# Designing a nanobody against an archaeal putative heavy-metal chelation protein

A tyrosine sits beside a proline on a strand of this target, just past the loop at the end of a helix. That patch of an archaeal putative heavy-metal chelation domain-containing protein was the site for a nanobody binder.

Target sequence: MKWRYAVVGLKRPSYRVFLDEASRRARALGVEDEYANVRVLGADYASFSSRDYALMKGKEIIVDCEVRGFHGQAFTDTPSQMRCKVRELLQVDVEGSRGRALLFSCLNCLMALSGEICGTVHCRRDAPERCGEMLADEIERRFGLDVKIAHIGFQPGHVKATSSRFKEVLVTDLNPENIGKVKFGVKILSGDENPRAIEWADVACITGSAIVNGTLFDLLELCEEKGTYPLVYGVTVKGAAKIMGLPVFCPLSCDSIEEG

Starting nanobody: EVQLVESGGGLVQAGESLRLSCAASGSTSRILSMGWYRQPPGKQREGVAAIYLGYLIMYAESVKGRFAISKANAKNTVYLQMNSLRPEDTAVYYCKVKAGRVDYWGQGTQVTVSS

The two are predicted to dock like this:
Amino acid sequence: MKWRYAVVGLKRPSYRVFLDEASRRARALGVEDEYANVRVLGADYASFSSRDYALMKGKEIIVDCEVRGFHGQAFTDTPSQMRCKVRELLQVDVEGSRGRALLFSCLNCLMALSGEICGTVHCRRDAPERCGEMLADEIERRFGLDVKIAHIGFQPGHVKATSSRFKEVLVTDLNPENIGKVKFGVKILSGDENPRAIEWADVACITGSAIVNGTLFDLLELCEEKGTYPLVYGVTVKGAAKIMGLPVFCPLSCDSIEEG
Amino acid sequence: EVQLVESGGGLVQAGESLRLSCAASGSTSRILSMGWYRQPPGKQREGVAAIYLGYLIMYAESVKGRFAISKANAKNTVYLQMNSLRPEDTAVYYCKVKAGRVDYWGQGTQVTVSS
């Protein structure tokens, strides 16, 4: 018997559902004709402690959407900069990563404005390293030390913390410049290995920015199929995850650009 | 090990409603999905509705629009609201919980819908 999605109307993959949800919120908040300022924030803003982070290498950028003083951010390799009305911003092509980056930054912003979520600004400086220790603590608390962990996406702070505390850790990444390198004693595998890594693991730590590059729902379905727990993290996915009821790990996010 | 406690079954007339509940206890940290299957008289067990981690909700086509599944995460409890019941919905309803790679089944609760 075939199953069908019902609560959010999700049909895999349908980014249009999130576009409709963002549009509905813009109408309810009365901001459709207000201006959104979409900015590109890079390494100088983030000031992460290691050049191993994709943002510090210029491979990914923070897209920051501001409406009525509220901010929503998305981590992406396809950034945009613009100033336009919210209704115009929400006419993006969600079948492309550029449009999805705009959509999810705007959705995060609108949901912060409505009070449905908070912490829609990415952490800065050494916060990613502290977040890695908190992730390791959370996995240990929930699952114990005797678990297999797959990192779907190379987040250096996360991998450093889990590889030092857990015996069995795998890492995959989509960035060709990372694949094959050894970091913290762990060889970074190609994203082509994701099905095998997920099947092997008890817990899969998945970057929420996968929703922008279009791979998140494939990964979640694979985790469901294989019986692997998907621990999704980061600011990018926060609004979508709230709509979906998907738990997100994001303990050190901020509410404003100037928090520090 | 996960333990399941089902409740809410019974005898009702066509067009009426029932609400089933299933509470999971024990080793619940690895729960991935919760839901219901049913076994009509003389038929094989069939899926009714399920929730995967609170975000992926699935319904059998025959119950879509009439049944609603929901979850109280703090209680590890899943509910099935069954509206506009029909005699064809008569079955033993089983709670199913997937924790890690292991499926756990409830004892079953009888739902009987008379015309």

All structures and binding effects here were computed, and none has been tested experimentally. Numbering is sequential along each chain, not by an antibody scheme. Changes were always to the nanobody, and each mutant was built on and compared with the baseline, the best design so far.

## 1. Arg30Tyr and Leu32Phe

In CDR1, Arg30 rested against target Phe143, and Leu32 against target Gly227, Thr228 and Tyr229. With both made aromatic, the modelled interaction got weaker. The mutant could not be placed reliably; crowding is a possible cause, but neither change was isolated.

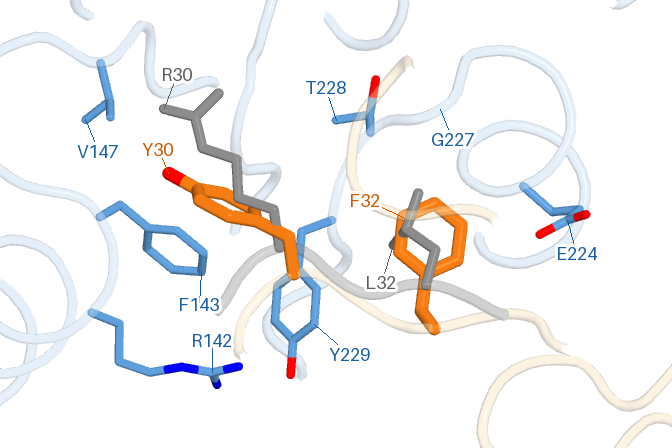
Leu32Phe and Arg30Tyr, with old side chains in gray, new ones in orange, and target residues including Phe143 and Tyr229 in blue. In every panel, a dashed line is a polar contact in that particular model; only those that persist from model to model count as bonds in the text.

## 2. Ile31Thr and Leu53Val

Ile31 in CDR1 grazed target Tyr229, while Leu53 in CDR2 lay against it and Pro230. The pair of changes weakened the predicted interaction and left the placement uncertain. The shorter valine may have covered the two target rings less well.

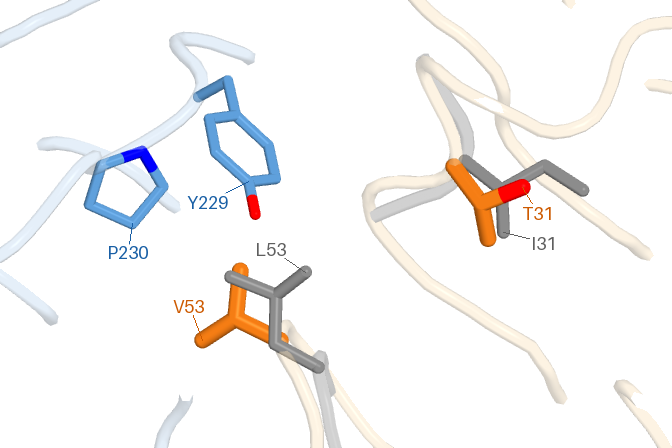
Leu53Val and Ile31Thr beside target Tyr229 and Pro230.

## 3. Ser29Phe, Leu56Trp and Arg101Ile

Ser29 in CDR1 hydrogen-bonded to the target's Arg142 backbone; Leu56 in CDR2 had no consistent partner. Arg101 in CDR3 hydrogen-bonded to target Thr228 and the backbones of Glu199, Ala201 and Lys226. The modelled interaction became far weaker, with no dependable geometry. Isoleucine's side chain cannot donate hydrogen bonds, which probably contributed.

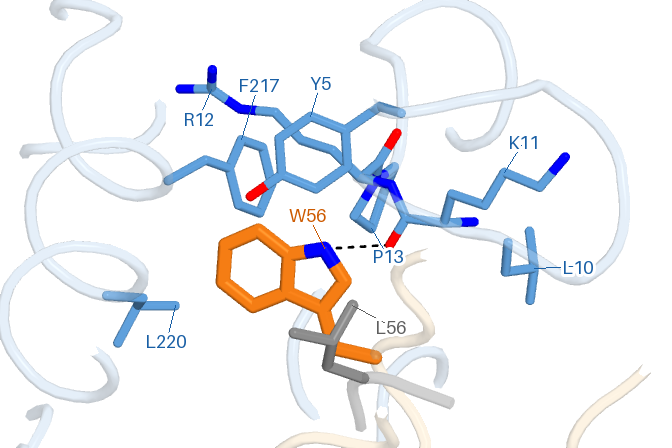
Leu56Trp near target Tyr5, Leu10 and Phe217.

## 4. Leu32Tyr, Tyr52His and Met58Glu

Leu32 lay along target Gly227 to Tyr229. In CDR2, Tyr52 leaned on target Glu224 and bonded to its backbone, and Met58 touched target Tyr5. A large drop in predicted strength followed. No trustworthy arrangement emerged, so the loss could not be traced to any one change.

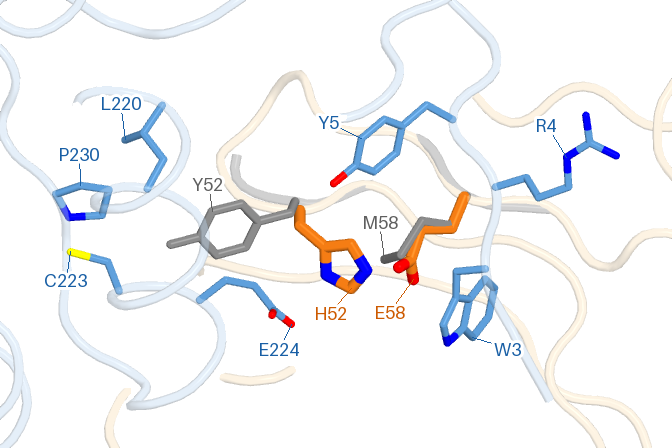
Met58Glu and Tyr52His, overlaid on the earlier pose, near target Tyr5 and Glu224.

## 5. Tyr52Lys and Gly54Leu

Tyr52 engaged target Glu224, whereas Gly54 in CDR2 only brushed target Met244 and Gly245. Modelled strength was essentially unchanged, and the starting design remained the baseline.

In a shifted pose, Lys52 still met Glu224, and Leu54 covered target Tyr229, Pro230 and Pro247. Nanobody Leu53 left Tyr229 for target Leu220 and Glu224, and Leu56 reached target Lys11. One leucine seems largely to have taken over another's job.

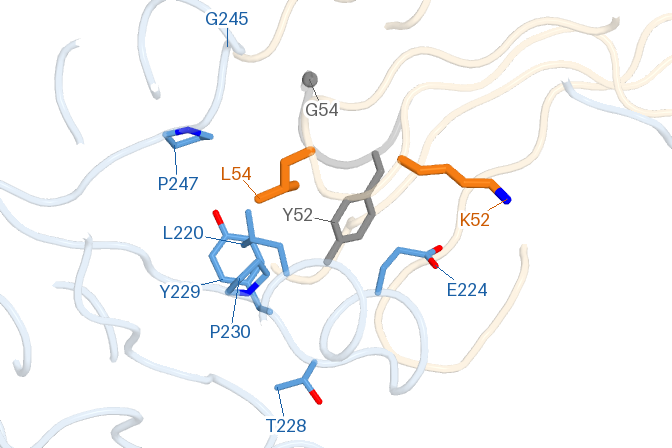
Tyr52Lys and Gly54Leu with target Glu224, Tyr229, Pro230 and Pro247.

## 6. Arg30Leu, Ile31Val and Tyr55Val

Arg30 contacted target Phe143, Ile31 skimmed Tyr229, and Tyr55 in CDR2 nestled among target Leu220, Met244 and Leu246. This mutant's computed interaction was weaker and its position unresolved. Lost tyrosine packing is only a tentative explanation, since three side chains changed together.

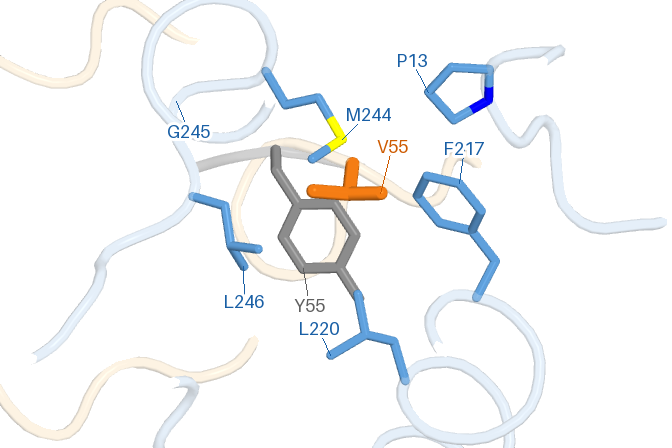
Tyr55Val near target Leu220, Met244 and Leu246.

## 7. Leu32Phe and Ile57Thr

Leu32 sat against target Gly227 to Tyr229, while Ile57 in CDR2 hardly reached target Ala6 and Val7. The modelled interaction weakened, without a settled orientation. A second loss with Phe32 suggested that a ring fits poorly so close to the target's main chain.

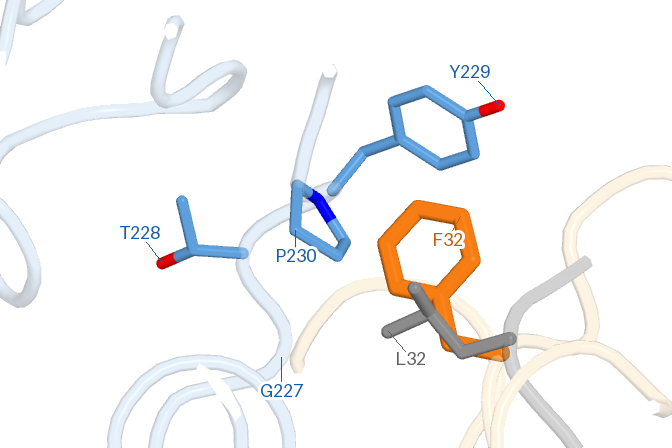
Leu32Phe beside target Gly227, Thr228 and Tyr229.

## 8. Tyr59Met and Arg101Phe

Tyr59 in CDR2 touched target Ala6, and Arg101 held its hydrogen-bond network. The prediction was a weaker interaction, with no reliable complex. Phenylalanine has no side-chain donor for the target's backbone carbonyls, a likely cost, though Met59 may share the blame.

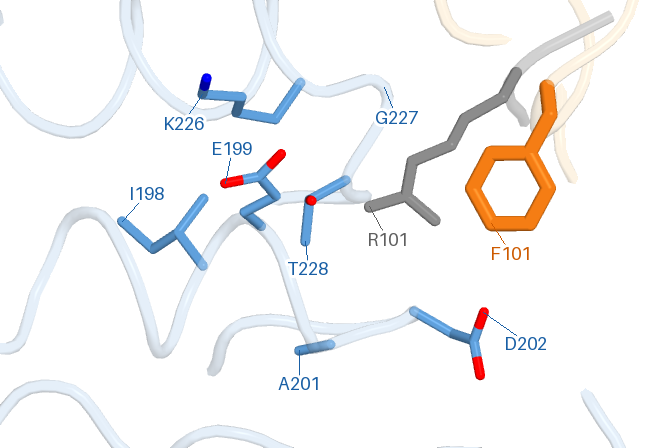
Arg101Phe, overlaid on the earlier pose, among target Glu199, Ala201 and Lys226.

## 9. Gly100Met and Arg101Lys

In CDR3, Gly100 made only glancing contact with target Gly227, next to the Arg101 network. The modelled interaction got stronger, and this mutant became the baseline.

Lys101 kept the arginine's partners, while Met100 reached target Phe143, Asp202 and Tyr229. Elsewhere, nanobody Met58 gained target Glu224, and Ser29 lost its Arg142 bond. Plausibly, methionine filled empty space while lysine's ammonium group still satisfied the carbonyls.

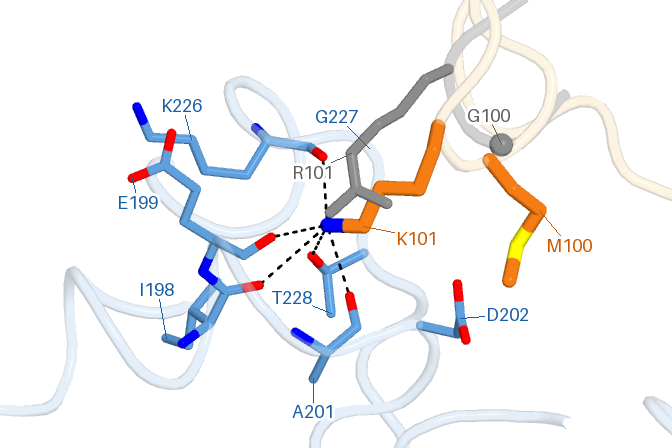
Arg101Lys and Gly100Met with target Glu199, Asp202, Lys226 and Gly227.

## 10. Tyr52Thr, Tyr55Glu and Met58Asp

In the new baseline, Tyr52 contacted target Glu224 and Pro230, Tyr55 met Leu246, and Met58 touched target Trp3, Tyr5 and Glu224. Predicted binding weakened.

The nanobody moved, restoring its Ser29 bond, but Thr52 kept only Glu224, Asp58 kept only Trp3, and Glu55 merely grazed target Met244 and Gly245. Reduced packing and added negative charge near Glu224 may both have mattered.

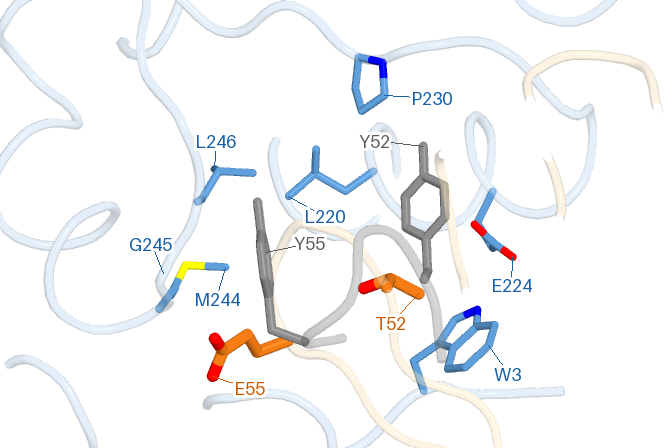
Tyr52Thr and Tyr55Glu near target Glu224, Pro230 and Leu246.

## 11. Tyr52Ile, Tyr55Phe and Lys101Leu

The two tyrosines covered target Glu224, Pro230 and Leu246, and Lys101 bonded into the backbone pocket. The modelled interaction was much weaker, and no clear binding mode remained. Losing the ammonium group is the likeliest cause, although it was not tested alone.

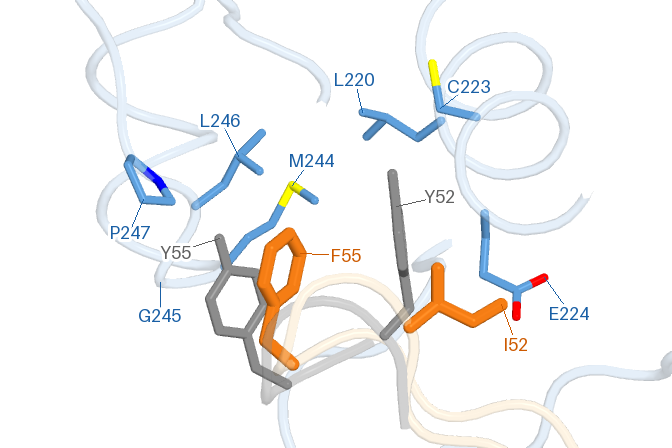
Tyr55Phe and Tyr52Ile, overlaid on the earlier pose, near target Leu220, Glu224 and Leu246.

## 12. Arg30Tyr and Ser33Asp

Arg30 now hydrogen-bonded to the target's Phe143 backbone, and Ser33 in CDR1 lightly touched target Glu224. These changes gave a weaker computed interaction.

Tyr30 traded the bond for packing against target Arg142 and Phe143, and Asp33 found no lasting partner. Nanobody Tyr52 lost Pro230, and Met58 lost Glu224. Repulsion between Asp33 and Glu224 could have disturbed that region.

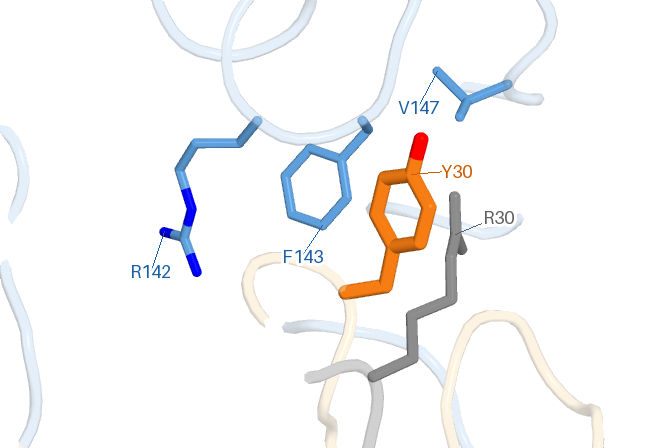
Arg30Tyr beside target Arg142, Phe143 and Val147.

## 13. Gly54Ser and Met58Asp

Gly54 had no persistent contact, while Met58 lay against target Trp3, Tyr5 and Glu224. The modelled interaction strengthened, and both changes were carried forward.

With the pose shifted, Ser54 bonded to the target's Gly245 backbone. Asp58 met target Met1, Lys2 and Trp3 and bonded to the Lys2 backbone. Nanobody Ser29 regained its Arg142 bond, though Tyr52 lost packing with Pro230, and Lys101 with Gly227. The added hydrogen bonds probably outweighed those losses. Asp58 had also appeared in mutant 10, so its company evidently mattered.

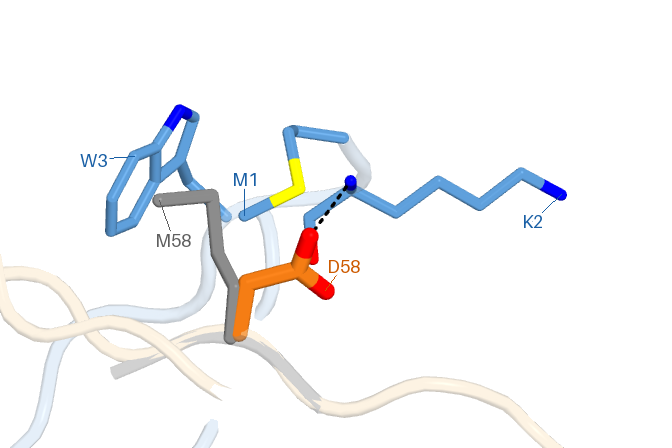
Met58Asp, with the old binder overlaid on the new pose, beside target Met1, Lys2 and Trp3.

## 14. Leu32Glu and Asp58Glu

Leu32 covered target Gly227 to Tyr229, and Asp58 engaged the target's N-terminus. Predicted strength fell sharply, leaving no credible placement. Burying a carboxylate at position 32 looks costlier than lengthening the acid at 58, but the two were not separated.

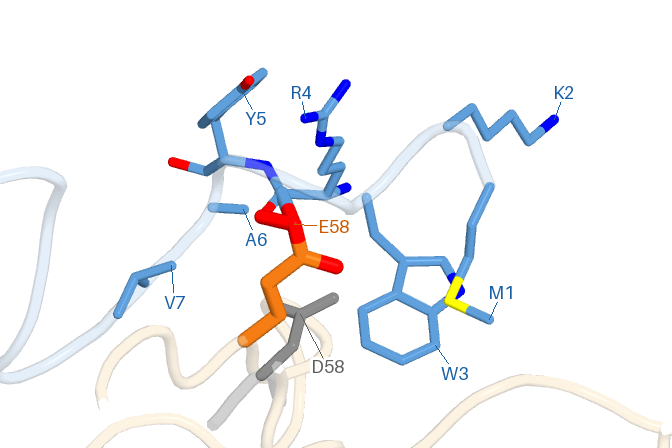
Asp58Glu near target Met1, Lys2 and Trp3.

## 15. Arg30Gly, Tyr55Gly and Leu56Arg

Arg30 bonded to the target's Phe143 backbone. Tyr55 contacted target Tyr5, Gly245 and Leu246, with a main-chain bond to Ala6, and Leu56 touched target Trp3 and Tyr5. The modelled interaction grew stronger, and all three changes joined the baseline.

The pose shifted again. Both glycines made only faint contact, but Arg56 formed a salt bridge with target Glu224. Nanobody Leu53 gained target Pro247, and Lys101 gained packing and a main-chain bond with target Gly227. Removing bulk may have let the loops settle around the new charge pair.

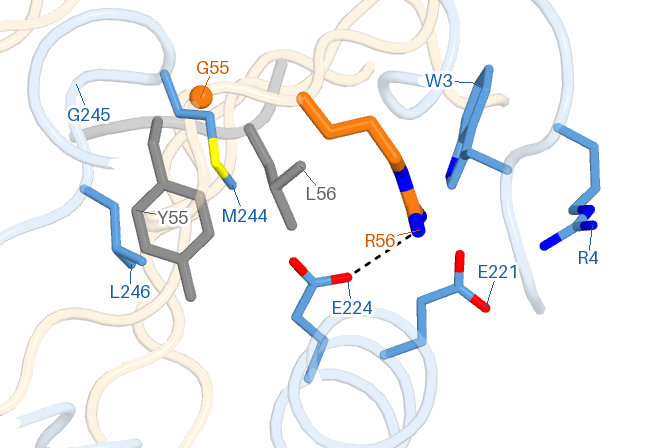
Tyr55Gly and Leu56Arg with target Glu221, Glu224 and Met244.

## 16. Ile57Met and Lys101Thr

Ile57 had no regular partner, whereas Lys101 bonded to target Glu199, Ala201, Lys226, Gly227 and Thr228. The computed interaction became far weaker, with the nanobody's position undefined. Threonine is polar, but uncharged and probably too short to reach into the pocket.

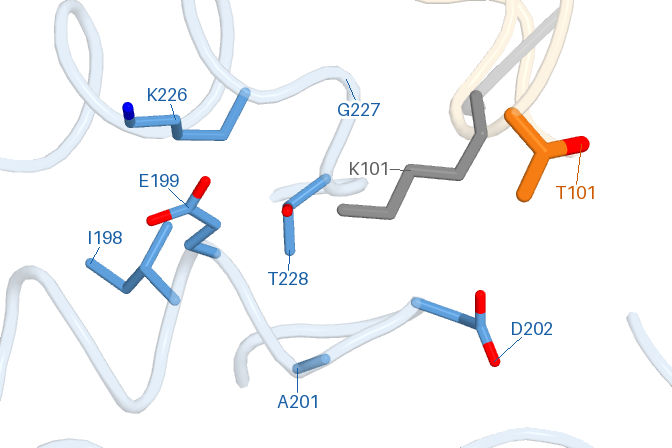
Lys101Thr, overlaid on the earlier pose, among target Glu199, Ala201, Lys226 and Thr228.

## 17. Leu32Ile and Leu53Ile

Leu32 lay along target Gly227 to Tyr229, and Leu53 against target Tyr229, Pro230 and Pro247. The isomer swaps strengthened the modelled interaction and were kept. Ile32 added target Glu224, while Ile53 retained the same partners. Branching nearer the backbone may fit better, though the contacts explain little of the gain.

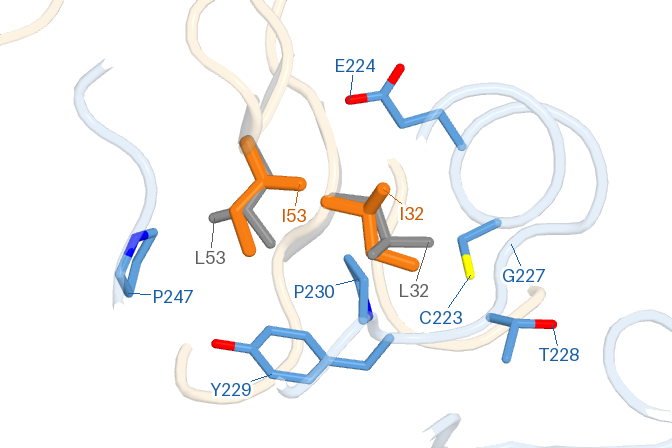
Leu53Ile and Leu32Ile with target Glu224, Tyr229, Pro230 and Pro247.

## What this target wants from a binder

Mutant 17 was the best design overall, with a confidently modelled interface and a far stronger predicted interaction than the start. It carried Arg30Gly, Leu32Ile, Leu53Ile, Gly54Ser, Tyr55Gly, Leu56Arg, Met58Asp, Gly100Met and Arg101Lys.

Final nanobody: EVQLVESGGGLVQAGESLRLSCAASGSTSGIISMGWYRQPPGKQREGVAAIYISGRIDYAESVKGRFAISKANAKNTVYLQMNSLRPEDTAVYYCKVKAMKVDYWGQGTQVTVSS

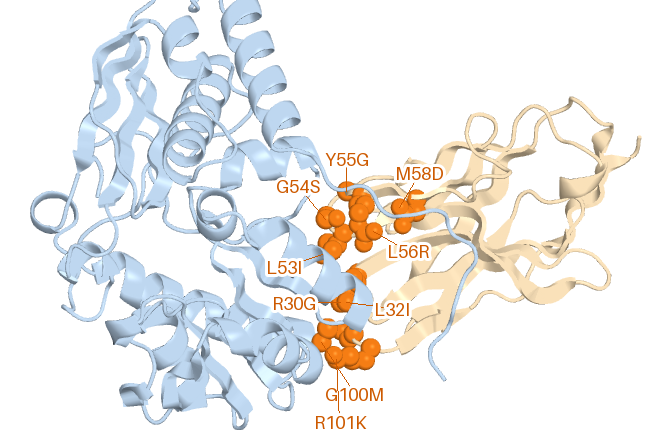
The whole final complex, with the target pale blue, the binder pale orange and side chains that differ from the start as orange spheres.

The predictions favored a long, positive hydrogen-bond donor at nanobody position 101, lysine or arginine, for the backbone pocket of target Glu199, Ala201 and Lys226. Beside it they favored methionine at 100, against target Phe143 and Asp202. Around target Tyr229, they preferred medium aliphatic side chains at 32 and 53, with the isoleucine pair doing best.

Target Glu224 gathered much of CDR2 in the final model, through packing with Tyr52, hydrogen bonds with Ser54 and a salt bridge with Arg56. Large side chains at 30 and 55 were dispensable alongside Arg56, and Asp58 changed partners with the pose, ending against target Val7 and Leu10.

The predictions disfavored hydrophobic or short residues at 101, aromatic or acidic ones at 32 and, more tentatively, valine at 53 or an acid at 33. Every mutant combined changes, so each single-position preference remains an inference.